# A minibinder against a mycobacterial polyketide cyclase

An arginine on a helix of the target, a polyketide cyclase from Mycobacteriaceae, played a double role, packing against the starting minibinder's strands while forming a salt bridge with one of its loops. All structures and binding outcomes here came from computational prediction, and none was measured experimentally.

Target sequence: MLMPSFKLQPLVESDFNTSDFVYTFSTPLPKDAATVWAELNGESPLHWCKAINKIGWTSPEPRGVGSTRTAKLALPGAAVNERFIVWEESPERYRNAFTVETATFPGTKRFGELYEVVGTATGSLFTWSFFIEPTLGFTRHLKPVIRRGLSGLITDTQKHFA

Starting binder and first baseline: MKPKTYIMYPDDGDAEPILVTTNDPDEVFDSDEEYDAAFREGVRVIKEFIRKNPDSDGAAFLRIVLFMAL

Structure prediction before any mutation:
Amino acid sequence: MLMPSFKLQPLVESDFNTSDFVYTFSTPLPKDAATVWAELNGESPLHWCKAINKIGWTSPEPRGVGSTRTAKLALPGAAVNERFIVWEESPERYRNAFTVETATFPGTKRFGELYEVVGTATGSLFTWSFFIEPTLGFTRHLKPVIRRGLSGLITDTQKHFA
Amino acid sequence: MKPKTYIMYPDDGDAEPILVTTNDPDEVFDSDEEYDAAFREGVRVIKEFIRKNPDSDGAAFLRIVLFMAL
């Protein structure tokens, strides 16, 4: 059976700055920024996250704006196709963001993520922002639940780099 | 509106506190107890929506939300 495919609306970088649909988490990590960045964008991105089954690149190297990935969630049948719209690398600061172009499930209007890793005296500061705009007309009661669900990705990351 | 920042303390005793930033003034909680109450109410609202609208696009999204949170 073919997996269903639902098209999302694209994000742009500025959507991550001010929207009420953004959930942002920051945590220090004890590894330097280049080490964290290399694992975030390696051959098996985020393999340490329990809620993620597998993420694989679907575009050829080199990595940058326009790179694509498929992320399969641990929930069977749930997957998204991602396209990077931001990719910035400089000494001590790394940053990228993607927009989800399609998903195997309906109900999300716009979805994307932004990763930032900044070098610090003790390792790095990792910031992970999630843009999640559901098609539902109500969001207030959802936010504490969504935030709790997303926080597990951050704690898995803390444990991985500990 | 200026973003608001607070510290989230994960339930896992080995996990470190997480700095949270939000643009939504209604998403700032004065205590863990206030957050837990909002979380429980949110779960109840989500489950009721799914029960009443099991074939809707909204229910499909909300099942993923529950999977992640529970």

## 1. E16L

E16L left predicted binding about the same. In this binder loop, leucine kept the hydrogen bond that glutamate had made to the target's Gln158. That bond used the binder's backbone, which probably explained the tolerance. The baseline stayed.

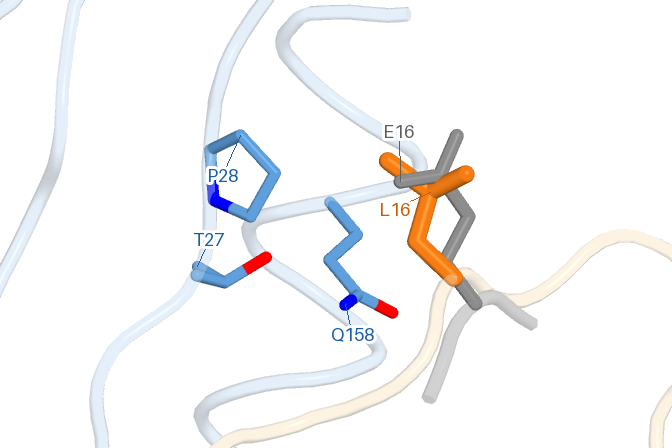
E16L near target Thr27, Pro28 and Gln158, with the old side chain in gray, the new one in orange and target residues in blue. Throughout, dashed lines are the polar contacts of just the one model drawn; the text counts only contacts that most of the models share.

## 2. A15K, L19N and F39I

Together, A15K, L19N and F39I were expected to leave affinity similar and were not kept. Lys15 still touched the target's Thr155 but brought positive charge near its Lys50. Asn19 preserved strand pairing with target Ser26 while losing the packing there. On the first helix, Ile39 retained target Arg148 and traded Val145 for Pro144. Elsewhere, a new hydrogen bond to target Gln158 may have helped offset lost bonds to its Lys159 and Pro144.

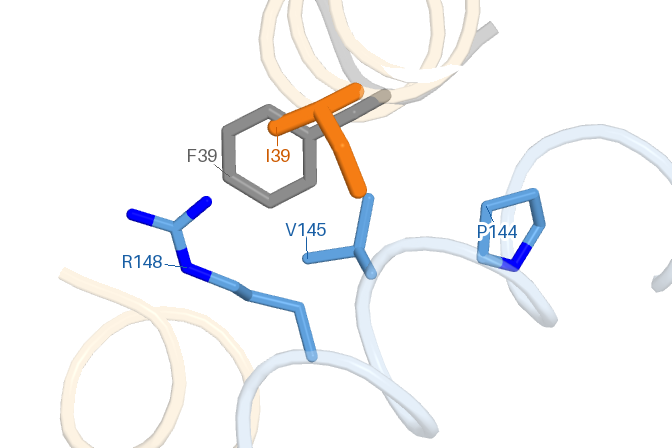
F39I beside target Pro144, Val145 and Arg148.

## 3. E16D, F29P and L62A

With E16D, F29P and L62A, predicted binding hardly moved, so the baseline stood. Asp16 kept the backbone bond to target Gln158, and Pro29 gave up a marginal loop contact with target Pro144. On the second helix, Ala62 no longer reached the target's Leu136 and Leu142, suggesting that leucine's packing was dispensable or was compensated by new polar contacts elsewhere.

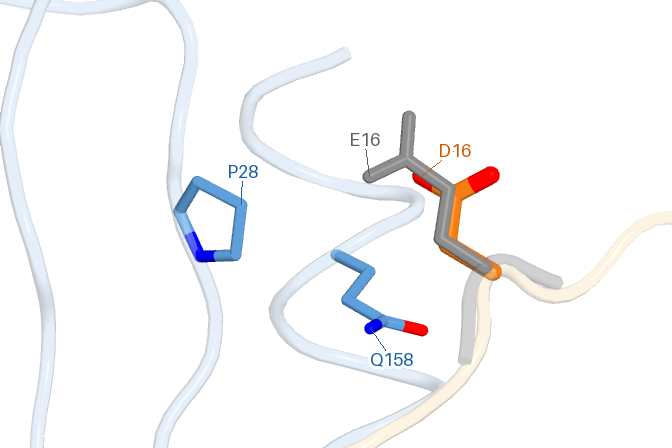
E16D with target Pro28 and Gln158.

## 4. P10H, G58Y and L62F

The candidate carrying P10H, G58Y and L62F was predicted to impair binding and was dropped. Binder loop residue 10 switched from target Thr155 to Ser151. On the second helix, Tyr58 lay against target Thr135 and Leu136, while Phe62 added target Phe138 to leucine's partners. The binder's Phe49 lost its contact with target Leu136, so the new rings may have crowded an occupied patch, though no replacement was tested alone.

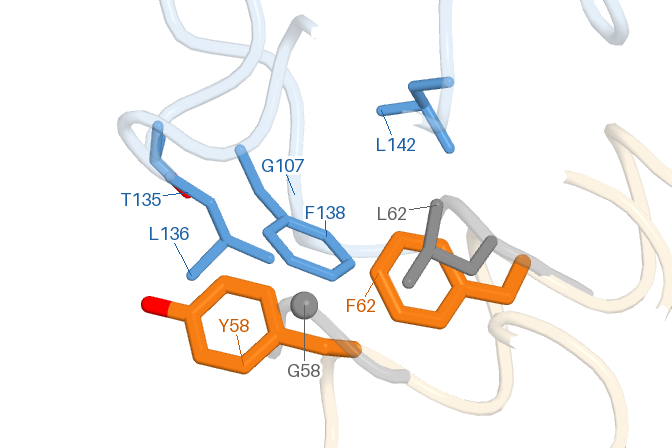
L62F and G58Y among target Thr135, Leu136, Phe138 and Leu142.

## 5. E16D

E16D alone made no appreciable difference to predicted binding and was not retained. The shorter acid preserved the backbone bond to target Gln158 and, like leucine, found no new partner.

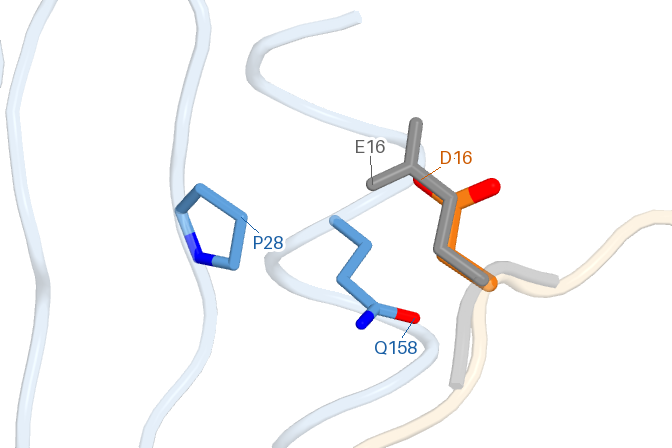
E16D next to target Pro28 and Gln158.

## 6. E16R

E16R was predicted to boost binding and entered the baseline. Arg16 kept the backbone bond to target Gln158, packed against that residue and added a hydrogen bond to the backbone of target Pro28. Arginine's long side chain ends in hydrogen bond donors, which plausibly let it engage a carbonyl that glutamate, aspartate and leucine could not.

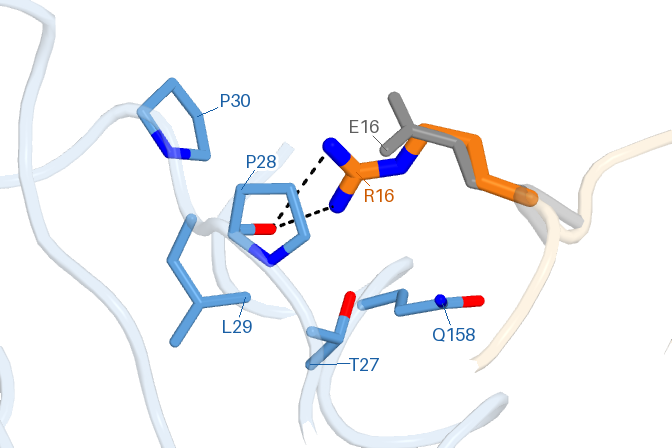
E16R alongside target Thr27, Pro28, Leu29, Pro30 and Gln158.

## 7. L19F, F61A and L62M

After L19F, F61A and L62M, predicted binding was weaker than for the Arg16 baseline, which remained in place. Phe19 met target Ser26 much as leucine had. On the second helix, Ala61 kept target Gly107 but lost Ile132 and Pro134, and Met62 only grazed target Leu136 and Leu142. Because lost packing at position 62 had been tolerated earlier, removal of the Phe61 ring seemed the likeliest cause.

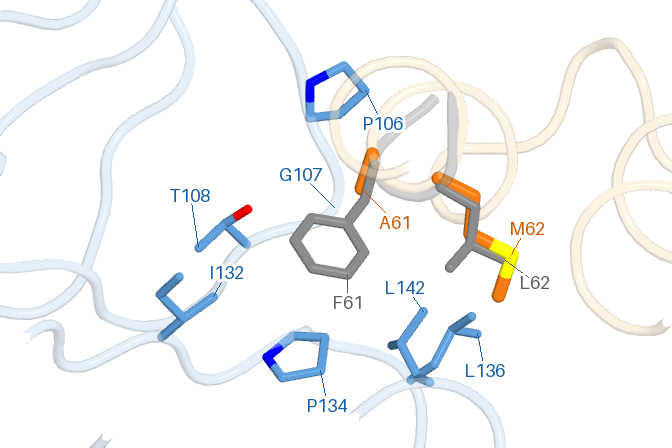
F61A and L62M facing target Gly107, Ile132, Pro134, Leu136 and Leu142.

## 8. D11E

Expected affinity was essentially unchanged by D11E, which was set aside. The binder's loop aspartate had scarcely reached target Arg148, whereas the longer glutamate formed a salt bridge with it. Surface ion pairs often gain little because both charges must shed water, and that may have applied here.

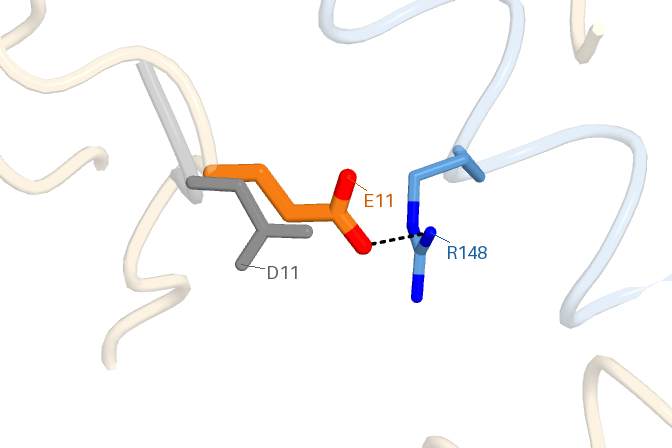
D11E with target Arg148.

## 9. E41K

E41K was predicted neither to improve nor to impair binding. On the first helix, lysine turned a glancing contact with target His141 into packing, apparently too small a gain to matter. The baseline kept glutamate.

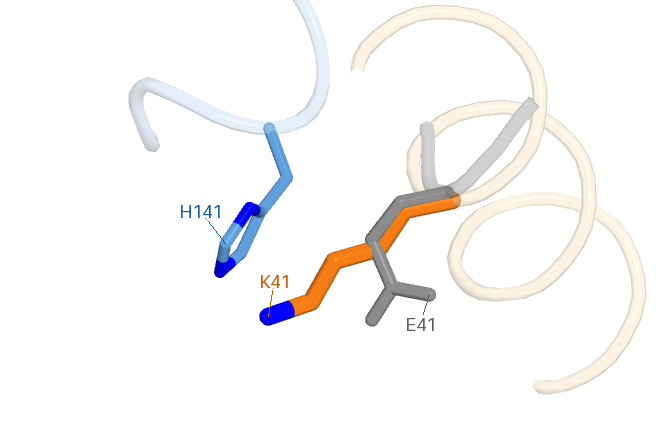
E41K beside target His141.

## 10. N23H, V43P and D57N

Combining N23H, V43P and D57N was expected to reduce affinity sharply, and none was kept. In the binder loop, His23 lost asparagine's hydrogen bond to the backbone of target Ser19. Pro43 still touched target Val145, and Asn57 still touched target Pro106. However, the binder's Tyr35 lost its hydrogen bonds to target Pro144 and Arg148. Proline lacks the amide hydrogen that a helix needs, so V43P may have distorted the first helix, although its effect was not isolated.

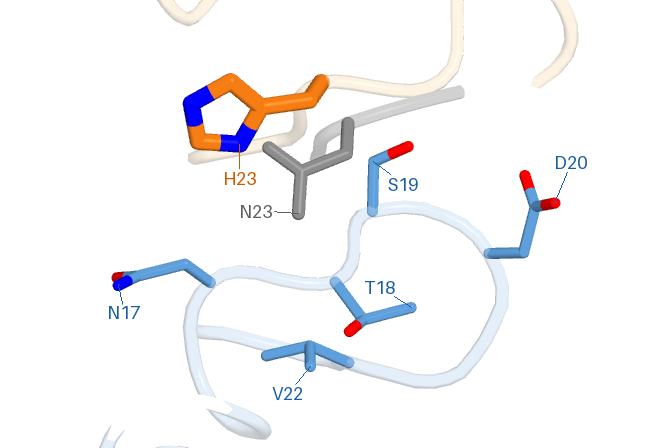
N23H near target Asn17, Thr18, Ser19, Asp20 and Val22.

## 11. A15L, F49M and M68L

Predicted binding held level with A15L, F49M and M68L, leaving the baseline as it was. Leu15 extended beyond target Thr155 to Gln158 and Lys159, although the binder's Asp12 lost its salt bridge to that lysine. On the helices, Met49 largely withdrew from target Leu136 and Phe138, and Leu68 kept target Gly149 but lost Ala51 and Leu153. Gains and losses may have cancelled.

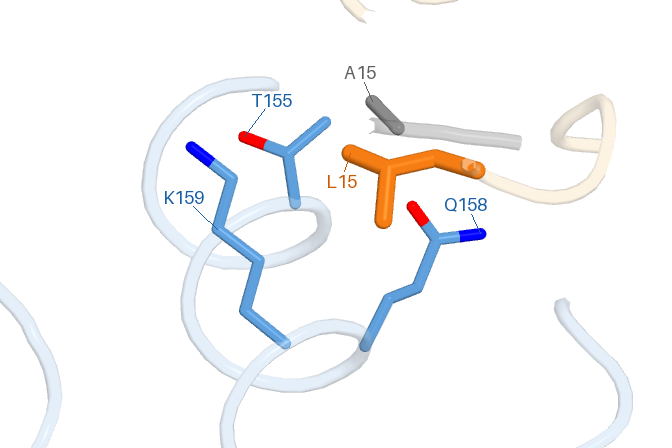
A15L against target Thr155, Gln158 and Lys159.

## 12. I18N, V20I and L62I

I18N, V20I and L62I were jointly predicted to diminish binding and were discarded. On the second strand, Asn18 kept target Ile154 and hydrogen bonded to Gln158 but lost Phe25. Ile20 retained valine's partners, target Phe25 and Arg147, while Ile62 exchanged target Leu142 for Phe138. Placing a polar amide on a hydrophobic surface at position 18 was a plausible, unproven cause.

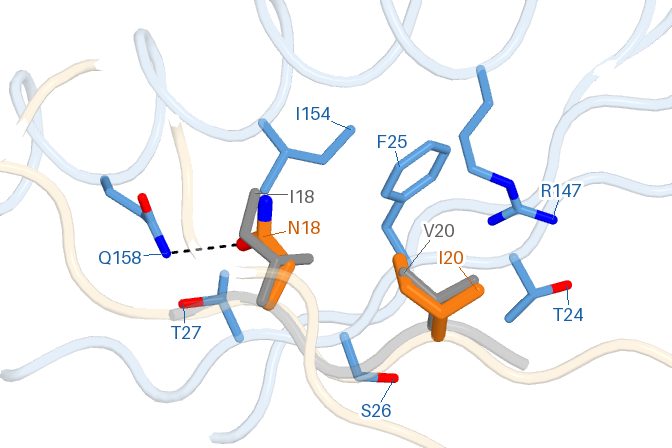
I18N and V20I with target Phe25, Arg147, Ile154 and Gln158.

## 13. D24I, A38I and V65E

With D24I, A38I and V65E, predicted binding was far weaker, and the candidate was rejected. Ile24 lost the loop's salt bridge to target Lys143, while Ile38 stayed against target Pro144. On the second helix, Glu65 touched target Ile146 but no longer Val145. The whole binder shifted, and its Met8 and Pro10 lost their contacts. Forcing a charge against nonpolar side chains probably contributed, though the other replacements could have too.

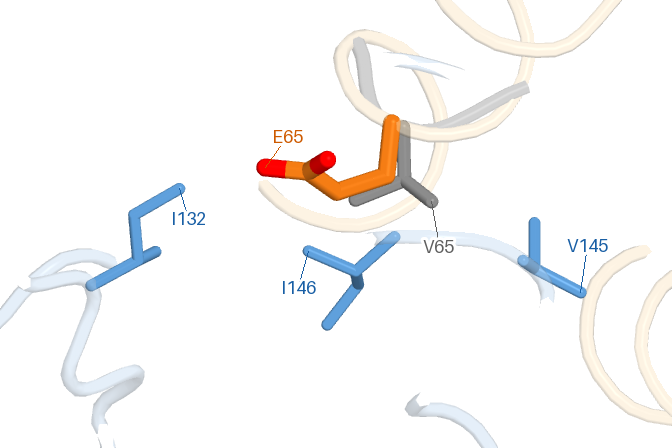
V65E among target Ile132, Val145 and Ile146.

## 14. F39Y, A60M and I64V

F39Y, A60M and I64V had little net effect on expected affinity and were not adopted. Tyr39 added target Pro144 to the existing contacts with Val145 and Arg148, while the binder's Tyr35 stopped packing against that arginine. On the second helix, Met60 still met target Pro106 and Val64 still met target Phe105, suggesting some latitude in size at both positions.

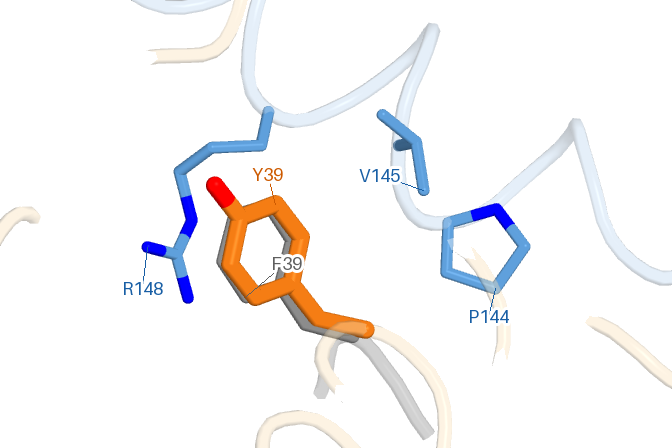
F39Y beside target Pro144, Val145 and Arg148.

## 15. E27Q, Y35F and I64V

The combination of E27Q, Y35F and I64V was expected to enhance affinity and joined E16R in the baseline. Gln27 gave up the salt bridge to target Arg147 but bonded to it through its own backbone. It also stayed against target Lys143, reached Tyr23 and hydrogen bonded to the backbone of Val22. Phe35, lacking a hydroxyl, lost the bonds to target Pro144 and Arg148 but packed against both and against Arg147.

Val64 again touched target Phe105, so the gain more likely came from positions 27 or 35, whose shares could not be separated. The binder's Asn23 also lost its bond to target Ser19, suggesting that broken hydrogen bonds alone had not explained candidate 10.

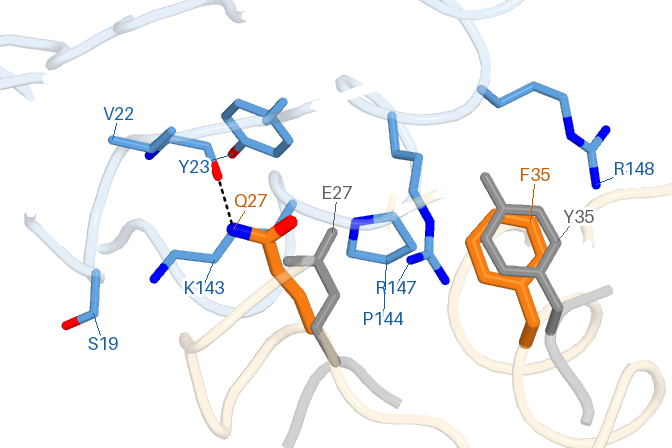
E27Q and Y35F with target Val22, Tyr23, Lys143, Pro144, Arg147 and Arg148.

## 16. D24N, F29Y and R63Q

D24N, F29Y and R63Q left predicted binding comparable to the new baseline and were not carried forward. Asn24 removed a negative charge near target Asp20 and bonded to the backbone of Ser19, but forfeited the salt bridge to Lys143, possibly an even trade. Tyr29 kept target Arg147 and lost Pro144. On the second helix, Gln63 only brushed target Leu75, as arginine had.

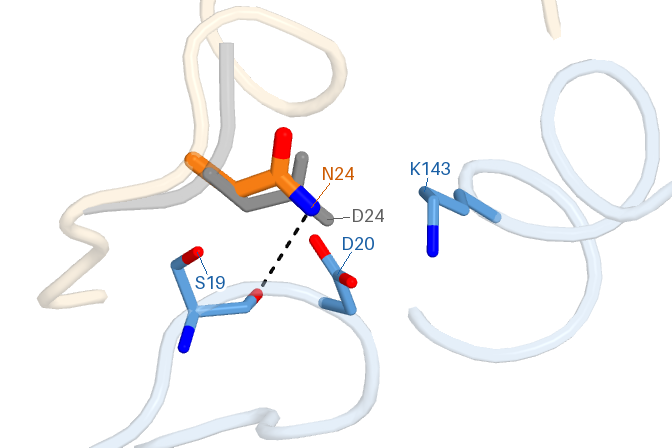
D24N near target Ser19, Asp20 and Lys143.

## What the predictions favored

The best design was candidate 15, carrying E16R, E27Q, Y35F and I64V. Its predicted binding was stronger than the starting binder's, and its interface was modelled with confidence.

Final sequence: MKPKTYIMYPDDGDARPILVTTNDPDQVFDSDEEFDAAFREGVRVIKEFIRKNPDSDGAAFLRVVLFMAL

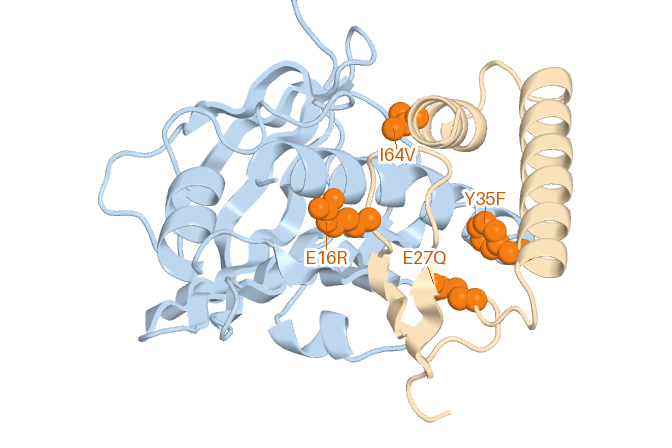
The final complex, with the target in pale blue, the binder in pale orange and side chains that differ from the start as orange spheres.

The predictions favored a binder strand paired with target Ser26 and Thr24 through the backbone at positions 19 and 21, with hydrophobic Ile18 and Val20 covering target Phe25. The helices supplied further nonpolar packing: Phe61 against target Ile132 and Pro134, and Val43, Ile46 and Val65 around target Val145. Binder aspartates at 12, 26 and 36 complemented the target's basic residues.

Arginine at binder position 16 was the only replacement predicted to improve binding on its own, although its bond to target Pro28 was not evident in the final complex. Neutral, polar Gln27 and aromatic Phe35 were favored together, alongside Val64.

Judging from combined replacements, the predictions argued against a polar residue at binder position 18, a small one at 61 and paired bulky rings at 58 and 62. They most strongly disfavored the candidates that put proline into the helix at 43 or a charge into the hydrophobic contact at 65.